# Variants of an antibody Fv against the heme-degrading monooxygenase HmoA

Target, HmoA from Actinomycetes: MIRHIVLFKLAADDDAQRRDDAHEIAARLTALETQIPGIQSIRVDRDLGLVDGHWDVALVSEHDDNAALEAYQVHPAHKEAAAFIATVISDRAVVDYSI

Starting Fv, with the heavy chain (HC) and light chain (LC) each numbered sequentially: VH: EVQLVQSGAEVKKPGSSVKVSCKASGGTFTHLTLSWVRQAPGQGLEWMGVIIIFLGTTNYAQKFQGRVTITADESTSTAYMELSSLRSEDTAVYYCARVLFGDGSARSWGQGTLVTVSS VL: NFMLTQPHSVSESPGKTVTISCTRSSGSITSNFVQWYQQRPGSAPTTVIYENKYRASGVPDRFSGSIDSSSNSASLTISGLKTEDEADYYCQSYDGSTKTAVFGGGTKLTVL

The predicted pose of the binder on its target:
């Protein structure tokens, strides 16, 4: 099984806009669980906001194997979510590992 | 910042249909979630339905199911709400609102469109 | 699905504090976020509180939102009342099972 971890850094400076953008990232990515077959689990959570320099949003998903992860990433629904996310983030980081 | 501009007031006869427009600017239209809310004179806000543009899906309040159709035209960045089989109790101000996907929380409201249904 | 019940009207003097309740009829108030909207006569609603307690941009810090799970309700509290606060106030929550927004009946605030 593959665990896929993505961190997002929000681009906006305004606190209300940052909360809205984090909400939209989380809601759109969480919705993929019912749209894309083969996702074993998916969670999207906000940083606590207590430490300067922390990243803002974390995705943790699990997939059966590397082929399932690739199918997830190329799925049209994922591409639509990624297009939105690209408009509201300044950076992302990814780690994939076996469990 | 998303801005919403609605079409002008309309007077309609019972049994007819009305189609209210909501033009969005200041964002990427295909990423928006737009809801429609009405308010009869002296009454509260009543949720009618939502379009989730990037999913191409709609959801309607059960009261309006079968009478309401919400659509979007990407080429004009405009959403539409059509209400059919109008009755006098459909006299209301109709609002579009930009909402957050998944919780219906409104962040921008159109100015409202008065629809009067009278014979 | 559920209903949100608000008092029909509340009134209070300038400089005082008012609390407007929003009681959920079934299921827990904590299951979904509660928003609060202000609507002045002849105007579209505007958002004052979202996600139970956060103020929208430009909303004074004398506006606050809270949740009381024991009474299954949300509250909007306005301290230091001003005459410009005279408006209708609506709570709104979300029914996750039907994917619909639910509005309270509205409360008319009069500042006397």
């Amino acid at each position: 099984m593959i665990r896929h971890i993505v961190l997002f850094k929000l681009a906006a400076d305004d606190d209300a806009q940052r909360r809205d953008d984090a909400h939209e990232i989380a809601a759109r990515l969480t919705a993929l669980e019912t749209q894309i077959p083969g996702i074993q689990s998916i969670r999207v959570d906000r940083d606590l906001g207590l430490v300067d320099g922390h990243w803002d949003v974390a995705l943790v998903s699990e997939h059966d194997d590397n082929a399932a992860l690739e199918a997830y990433q190329v799925h049209p629904a994922h591409k639509e979510a990624a297009a939105f996310i690209a408009t509201v983030i300044s950076d992302r980081a990814v780690v994939d590992y076996s469990i | 910042e998303v801005q919403l501009v609605q079409s002008g007031a309309e007077v309609k006869k019972p049994g007819s249909s009305v189609k209210v427009s909501c033009k969005a600017s200041g964002g990427t239209f295909t990423h928006l979630t737009l809801s429609w809310v009405r308010q009869a004179p002296g009454q509260g806000l009543e949720w009618m339905g939502v379009i989730i543009i990037f999913l191409g899906t709609t959801n309607y309040a059960q009261k309006f199911q079968g009478r309401v159709t919400i659509t979007a035209d990407e080429s004009t960045s405009t959403a539409y709400m059509e209400l059919s089989s109008l009755r006098s109790e459909d006299t209301a101000v109709y609002y579009c609102a930009r909402v957050l996907f998944g919780d219906g929380s409104a962040r921008s409201w159109g100015q409202g469109t008065l629809v009067t249904v009278s014979s | 699905n559920f209903m949100l019940t608000q008092p029909h009207s509340v009134s209070e003097s300038p400089g005082k504090t008012v609390t407007i309740s929003c009681t959920r009829s079934s299921g827990s108030i904590t299951s979904n976020f509660v928003q609060w909207y202000q609507q002045r006569p002849g105007s579209a609603p505007t958002t004052v509180i979202y996600e139970n307690k956060y103020r929208a941009s430009g909303v004074p810090d004398r506006f606050s939102g809270s949740i009381d799970s024991s009474s299954n309700s949300a509250s909007l509290t306005i301290s230091g009342l001003k005459t410009e606060d005279e408006a209708d106030y609506y709570c709104q929550s979300y029914d996750g099972s039907t994917k619909t927004a639910v509005f309270g009946g509205g409360t008319k605030l009069t500042v006397l």

All structures and effects on binding are computational predictions, not measurements.

## HC H31Y

The first step edits HC His31 in CDR-H1, which makes a backbone hydrogen bond with target Arg28 and rests against target Phe84. With H31Y, the predicted association deteriorates sharply. The variant has no reliable placement on the target, perhaps because tyrosine is too large for this site. His31 stays.

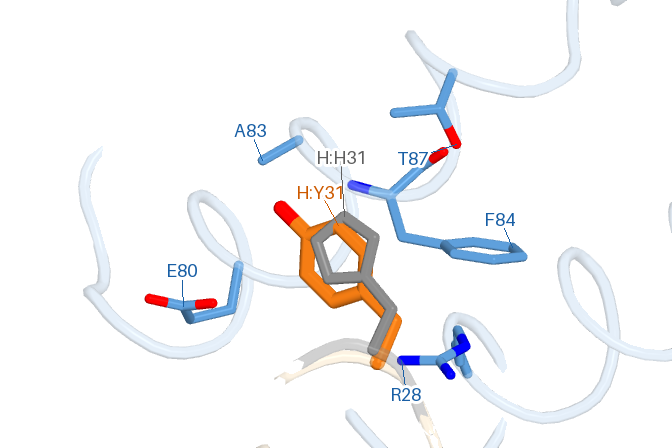
HC H31Y near target Arg28, Glu80, Ala83, Phe84 and Thr87, with the old side chain gray, the new one orange and target residues blue. These views use one predicted model apiece and draw its polar contacts as dashes; the text goes by what most predictions agree on, which may be fewer bonds.

## HC L100F

HC Leu100 in CDR-H3 lies against target Asp20, His23 and Glu24. Relative to the parent sequence, L100F is predicted to leave a much poorer binder. The model cannot dock it with confidence, suggesting that a rigid ring fits this helical surface less well than the smaller leucine, which is kept.

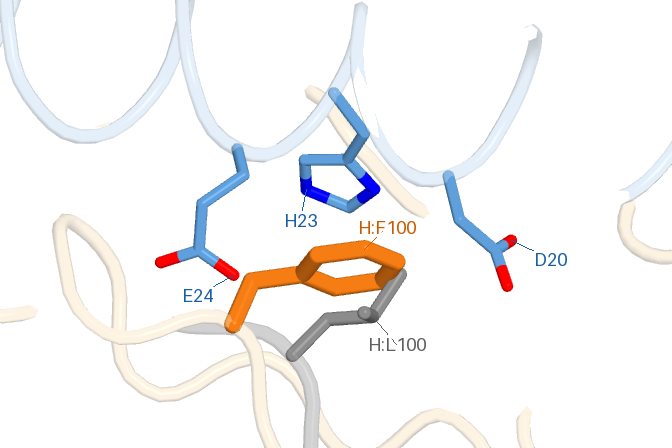
HC L100F beside target Asp20, His23 and Glu24.

## LC F33Y

LC Phe33 in CDR-L1 has no consistent contact with the target. With F33Y engineered in, the Fv is expected to be a tighter partner. Tyr33 also lacks a consistent contact at this step, and LC Tyr50 loses its hydrogen bond to target Arg19, so the contacts do not explain the gain. F33Y enters the parent sequence.

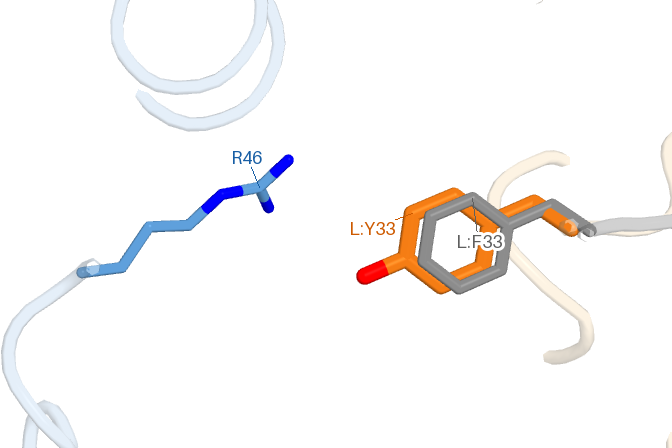
LC F33Y, shown with target Arg46.

## HC R107S

HC Arg107 in CDR-H3 leans on target Asp20 and forms a salt bridge with it. R107S is computed to hinder binding severely. No dependable complex emerges, probably because serine has neither the charge nor the reach to pair with the carboxylate. The edit is dropped.

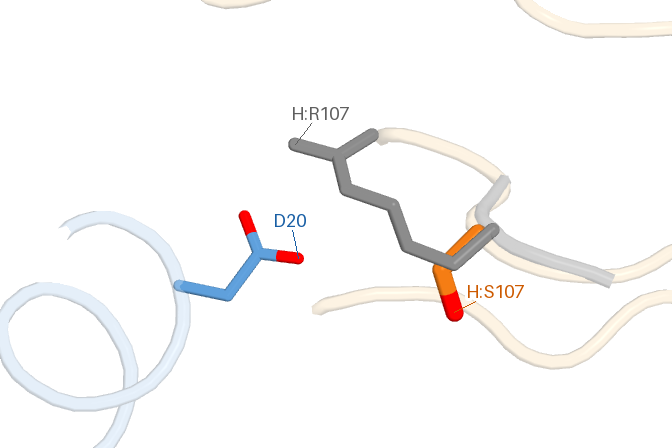
HC R107S overlaid on the parent's pose, with target Asp20.

## HC V99H and HC F101W

In CDR-H3, HC Val99 has no regular target partner, whereas HC Phe101 makes backbone hydrogen bonds with target His23 and Glu24 and covers target Ala27, Arg28 and Ala31. Under V99H and F101W together, modelled binding is much worse. The bound arrangement becomes uncertain. Either larger side chain could disturb the loop's fit, and neither is retained.

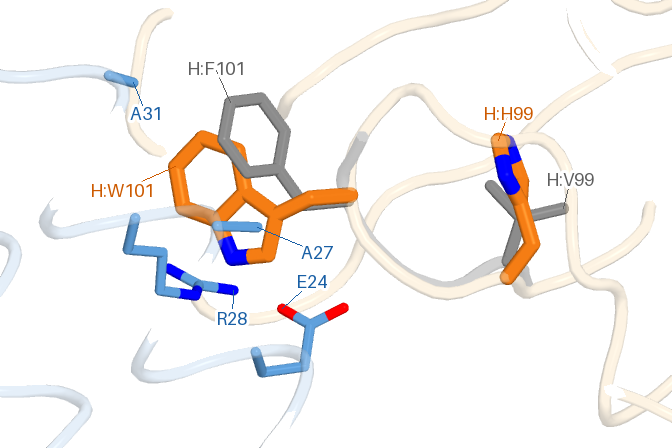
HC F101W and V99H overlaid on the parent's pose, with target Glu24, Ala27, Arg28 and Ala31.

## LC Y54I

LC Tyr54 in CDR-L2 sits against target Arg19. Variant Y54I shows a large predicted loss in affinity and cannot be placed reliably. An aromatic face can lie flat along an arginine, and branched isoleucine probably cannot replace that interaction. Tyr54 remains.

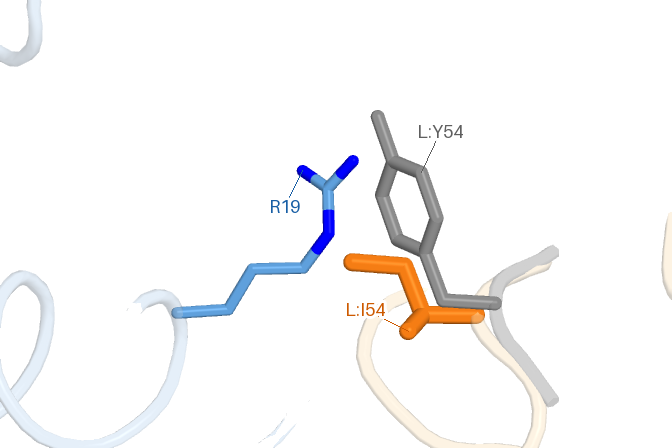
LC Y54I superposed on the parent's pose, with target Arg19.

## LC Y50L

LC Tyr50, a framework residue, touches target Ala16 and Arg19. With Y50L, the computed association weakens greatly. The complex is poorly defined, which suggests that here too an aliphatic side chain is a poor substitute for a ring beside target Arg19. The parent sequence is unchanged.

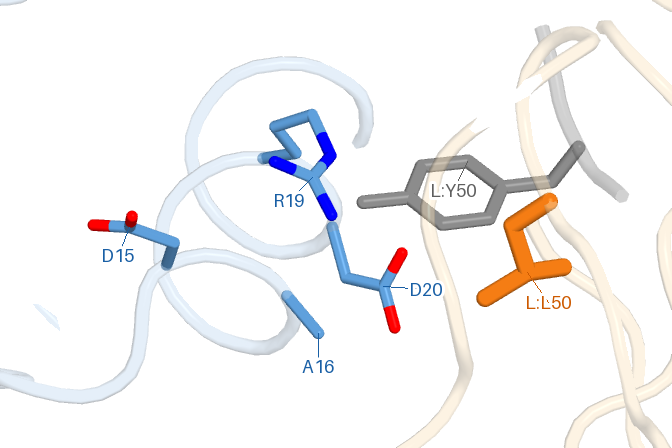
LC Y50L near target Asp15, Ala16, Arg19 and Asp20.

## HC D103T

HC Asp103 in CDR-H3 contacts target His23. D103T is predicted to make the Fv a far poorer binder than the parent sequence. No binding mode is well supported. The carboxylate may suit the neighboring imidazole, or threonine's branching may strain the loop. Asp103 is kept.

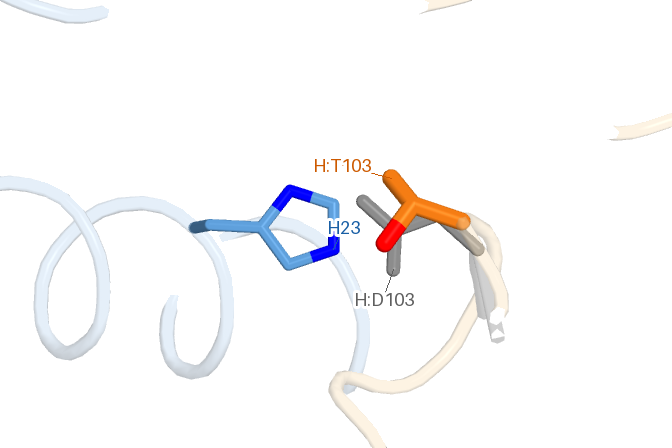
HC D103T beside target His23.

## HC T30H

HC Thr30 in CDR-H1 makes no lasting contact with the target. If T30H is introduced, the target is expected to find the Fv a much tighter partner. His30 lies against target Glu80 and hydrogen-bonds to it, and HC Phe54 gains a contact with the same glutamate. The longer side chain probably brings a donor within reach of the carboxylate. T30H joins LC F33Y in the parent sequence.

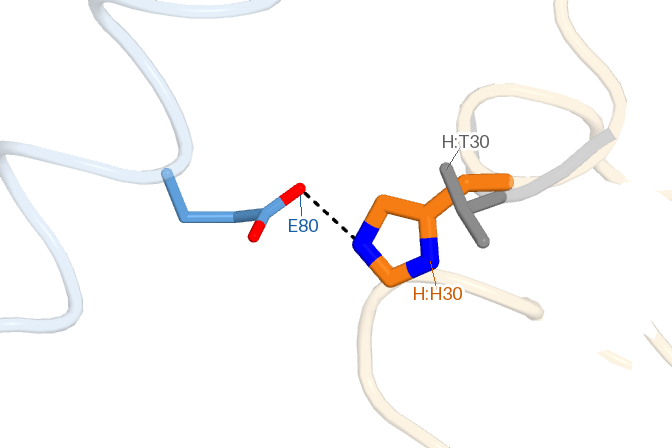
HC T30H beside target Glu80.

## HC L100D and HC F101D

HC Leu100 and Phe101 together cover the target helix from Asp20 to Ala31. Replacing both with aspartate is predicted to hinder binding greatly. The model settles on no clear complex. The pair removes hydrophobic surface and adds negative charge near target Asp20 and Glu24, both plausible penalties, although the share of each edit is unknown. Both are discarded.

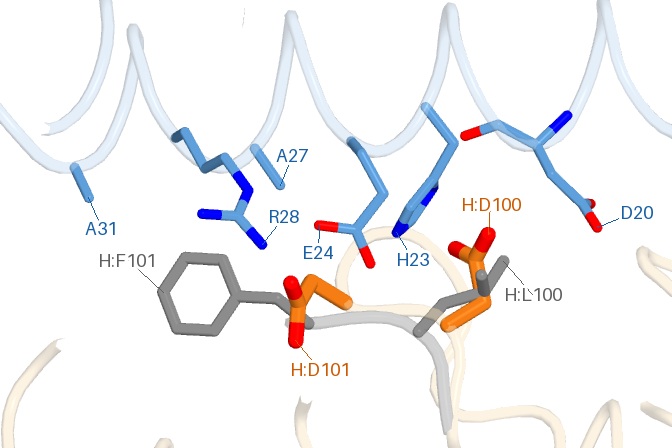
HC F101D and L100D overlaid on the parent's pose, with target Asp20, His23, Glu24, Ala27, Arg28 and Ala31.

## HC T28I and HC G104L

Neither HC Thr28 in CDR-H1 nor HC Gly104 in CDR-H3 consistently touches the target. Under T28I and G104L, modelled binding is better. Ile28 reaches target Thr87, Leu104 has no regular partner, and HC Phe101 loses its backbone hydrogen bond with target His23. Isoleucine may add nonpolar contact, or leucine may restrain the loop; the step does not separate these effects. Both edits pass into the parent sequence.

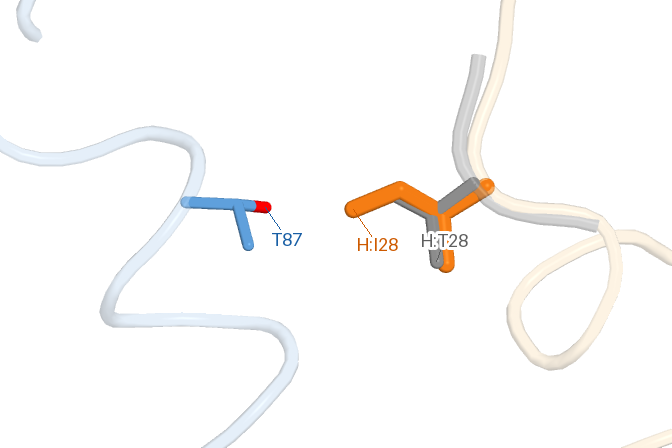
HC T28I beside target Thr87.

## HC H31L and HC F101E

HC His31 contacts target Arg28 and Phe84, while HC Phe101 covers target Ala27, Arg28 and Ala31 and keeps a backbone hydrogen bond with target Glu24. The H31L and F101E variant shows a steep computed loss in affinity. Its position on the target is unresolved. Losing the imidazole or placing a charge over the alanines could each contribute, and neither edit is kept.

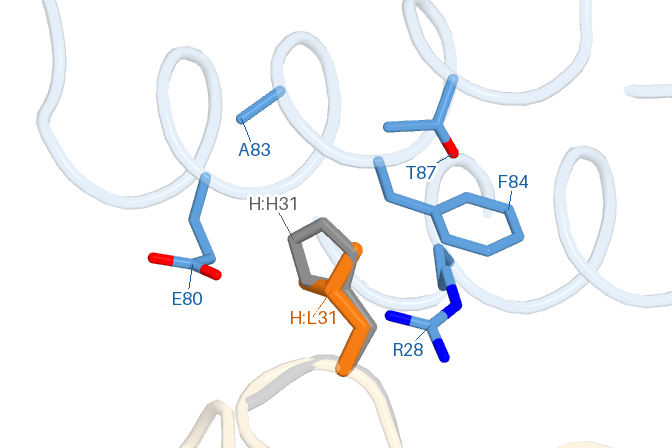
HC H31L superposed on the parent's pose, with target Arg28, Glu80, Ala83, Phe84 and Thr87.

## HC F101W

This step edits only HC Phe101, over target Ala27, Arg28 and Ala31. With F101W, the predicted association deteriorates markedly. Trp101 keeps those contacts and the backbone hydrogen bond with target Glu24, so the contacts do not account for the loss, though the bulkier indole may fit less comfortably. F101W could therefore explain much of the earlier result with HC V99H. Phe101 stays.

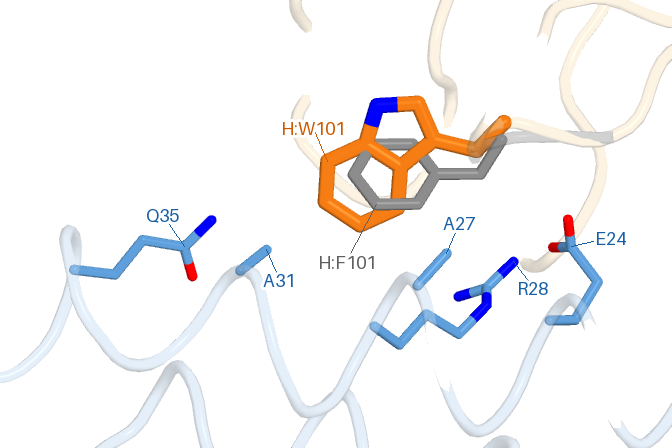
HC F101W near target Glu24, Ala27, Arg28, Ala31 and Gln35.

## HC F101L and LC G96S

HC Phe101, on the same target patch, becomes leucine, and LC Gly96 in CDR-L3, which has no stable target contact, becomes serine. Against the parent sequence, the pair is predicted to give a poorer binder. Leu101 retains its interactions with target Glu24, Ala27 and Arg28 but misses Ala31, and LC Tyr50 loses target Ala16. HC Asp103 and the backbone at HC Gly102 gain hydrogen bonds with target His23, and HC Leu55 meets target Gln35, apparently without compensating. Neither edit is carried forward.

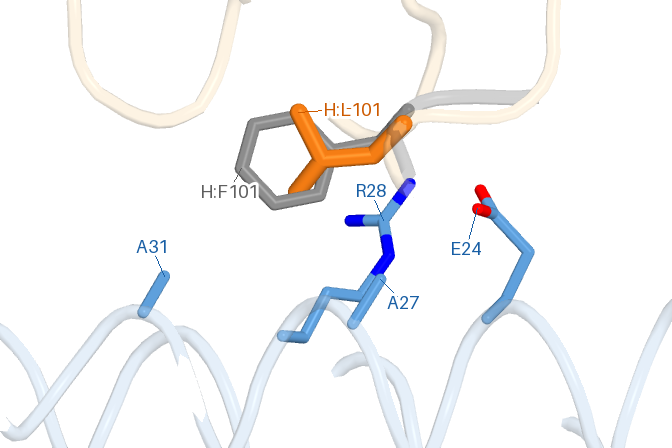
HC F101L near target Glu24, Ala27, Arg28 and Ala31.

## HC F54Y and HC R107H

HC Phe54 in CDR-H2 rests on target Arg28 and Glu80, and HC Arg107 pairs with target Asp20. F54Y with R107H is computed to hinder binding strongly. No trustworthy docking results. Histidine is shorter than arginine and mostly neutral, so a lost salt bridge would agree with R107S, but the added hydroxyl at HC position 54 may also matter. The parent sequence stands.

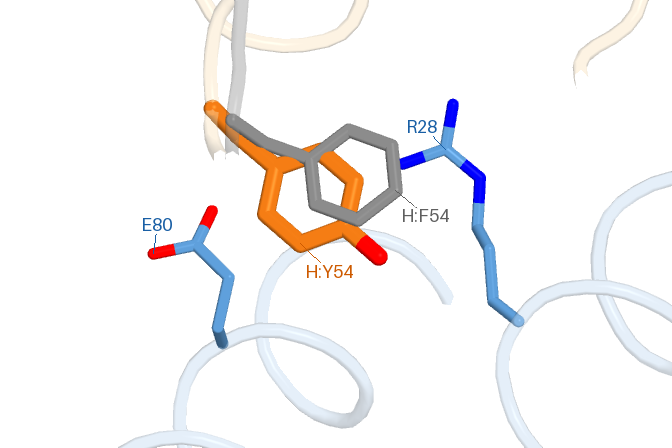
HC F54Y overlaid on the parent's pose, with target Arg28 and Glu80.

## HC F101L

HC Phe101, which spans target Ala27, Arg28 and Ala31, becomes leucine with no accompanying edit. Under F101L, predicted binding is worse. The contacts with target Ala31 and Ala16 again disappear, while HC Gly102 and Asp103 again gain hydrogen bonds with target His23. The loss thus does not require LC G96S, and leucine is probably too small to cover the patch. Phe101 is retained.

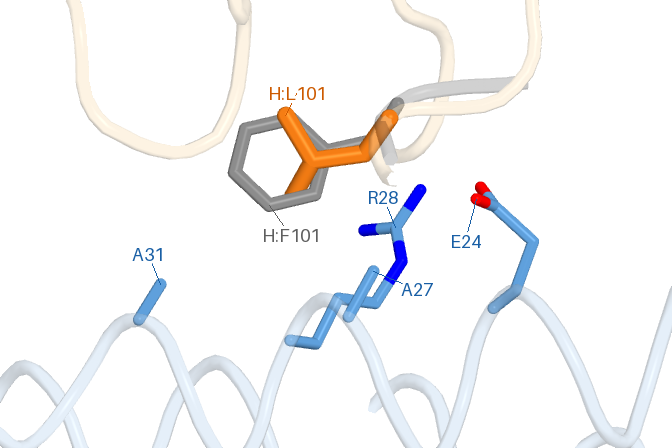
HC F101L with target Glu24, Ala27, Arg28 and Ala31.

## LC F33Y with HC T28I, T30H and G104L

The best design of the series carries these four edits: VH: EVQLVQSGAEVKKPGSSVKVSCKASGGIFHHLTLSWVRQAPGQGLEWMGVIIIFLGTTNYAQKFQGRVTITADESTSTAYMELSSLRSEDTAVYYCARVLFGDLSARSWGQGTLVTVSS VL: NFMLTQPHSVSESPGKTVTISCTRSSGSITSNYVQWYQQRPGSAPTTVIYENKYRASGVPDRFSGSIDSSSNSASLTISGLKTEDEADYYCQSYDGSTKTAVFGGGTKLTVL

It is predicted to bind far better than the starting Fv, and its interface is modelled with confidence. In this complex LC Tyr33 touches target His23, a possible reason for its earlier benefit, and HC Arg98 forms a salt bridge with target Glu24.

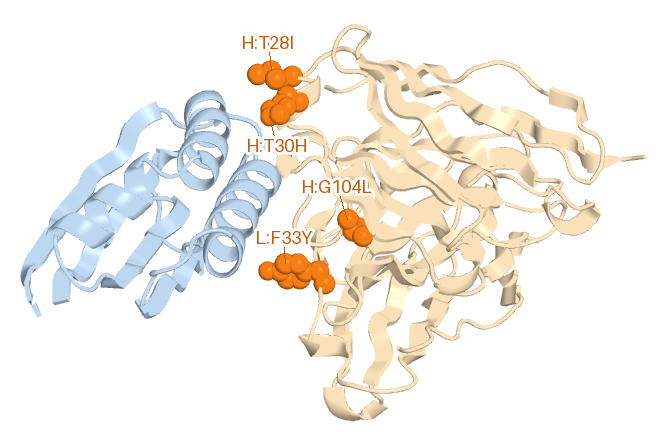
The whole final complex, with the target pale blue, the Fv pale orange and side chains that differ from the start as orange spheres.

## What the predictions favor against HmoA

The predictions favor a CDR-H3 closely fitted to the target helix from Asp20 to Ala31. HC position 101 does best with phenylalanine over target Ala27, Arg28 and Ala31: leucine costs predicted affinity, and tryptophan costs much more. Around it, the preferred residues are a medium-sized aliphatic HC Leu100, an acidic HC Asp103 beside target His23, and a long, positive HC Arg107 at target Asp20.

On the light chain, the predictions favor aromatic LC Tyr50 and Tyr54 around target Arg19, and tyrosine over phenylalanine at LC position 33. The salt bridges from LC Glu51 to target Arg46 and from HC Arg98 to target Glu24 are untested.

Along the target helix from Glu80 to Thr87, the favored arrangement keeps HC His31 against Phe84 and offers Glu80 a hydrogen-bonding HC His30, the source of the largest predicted gain, with HC Phe54 alongside. Nonpolar HC Ile28 at target Thr87 is supported only in combination with HC Leu104.

The predictions argue against larger rings at HC positions 31, 100 and 101, paired acidic residues at HC positions 100 and 101, aliphatic replacements for the LC tyrosines at target Arg19, and removal of the positive charge facing target Asp20.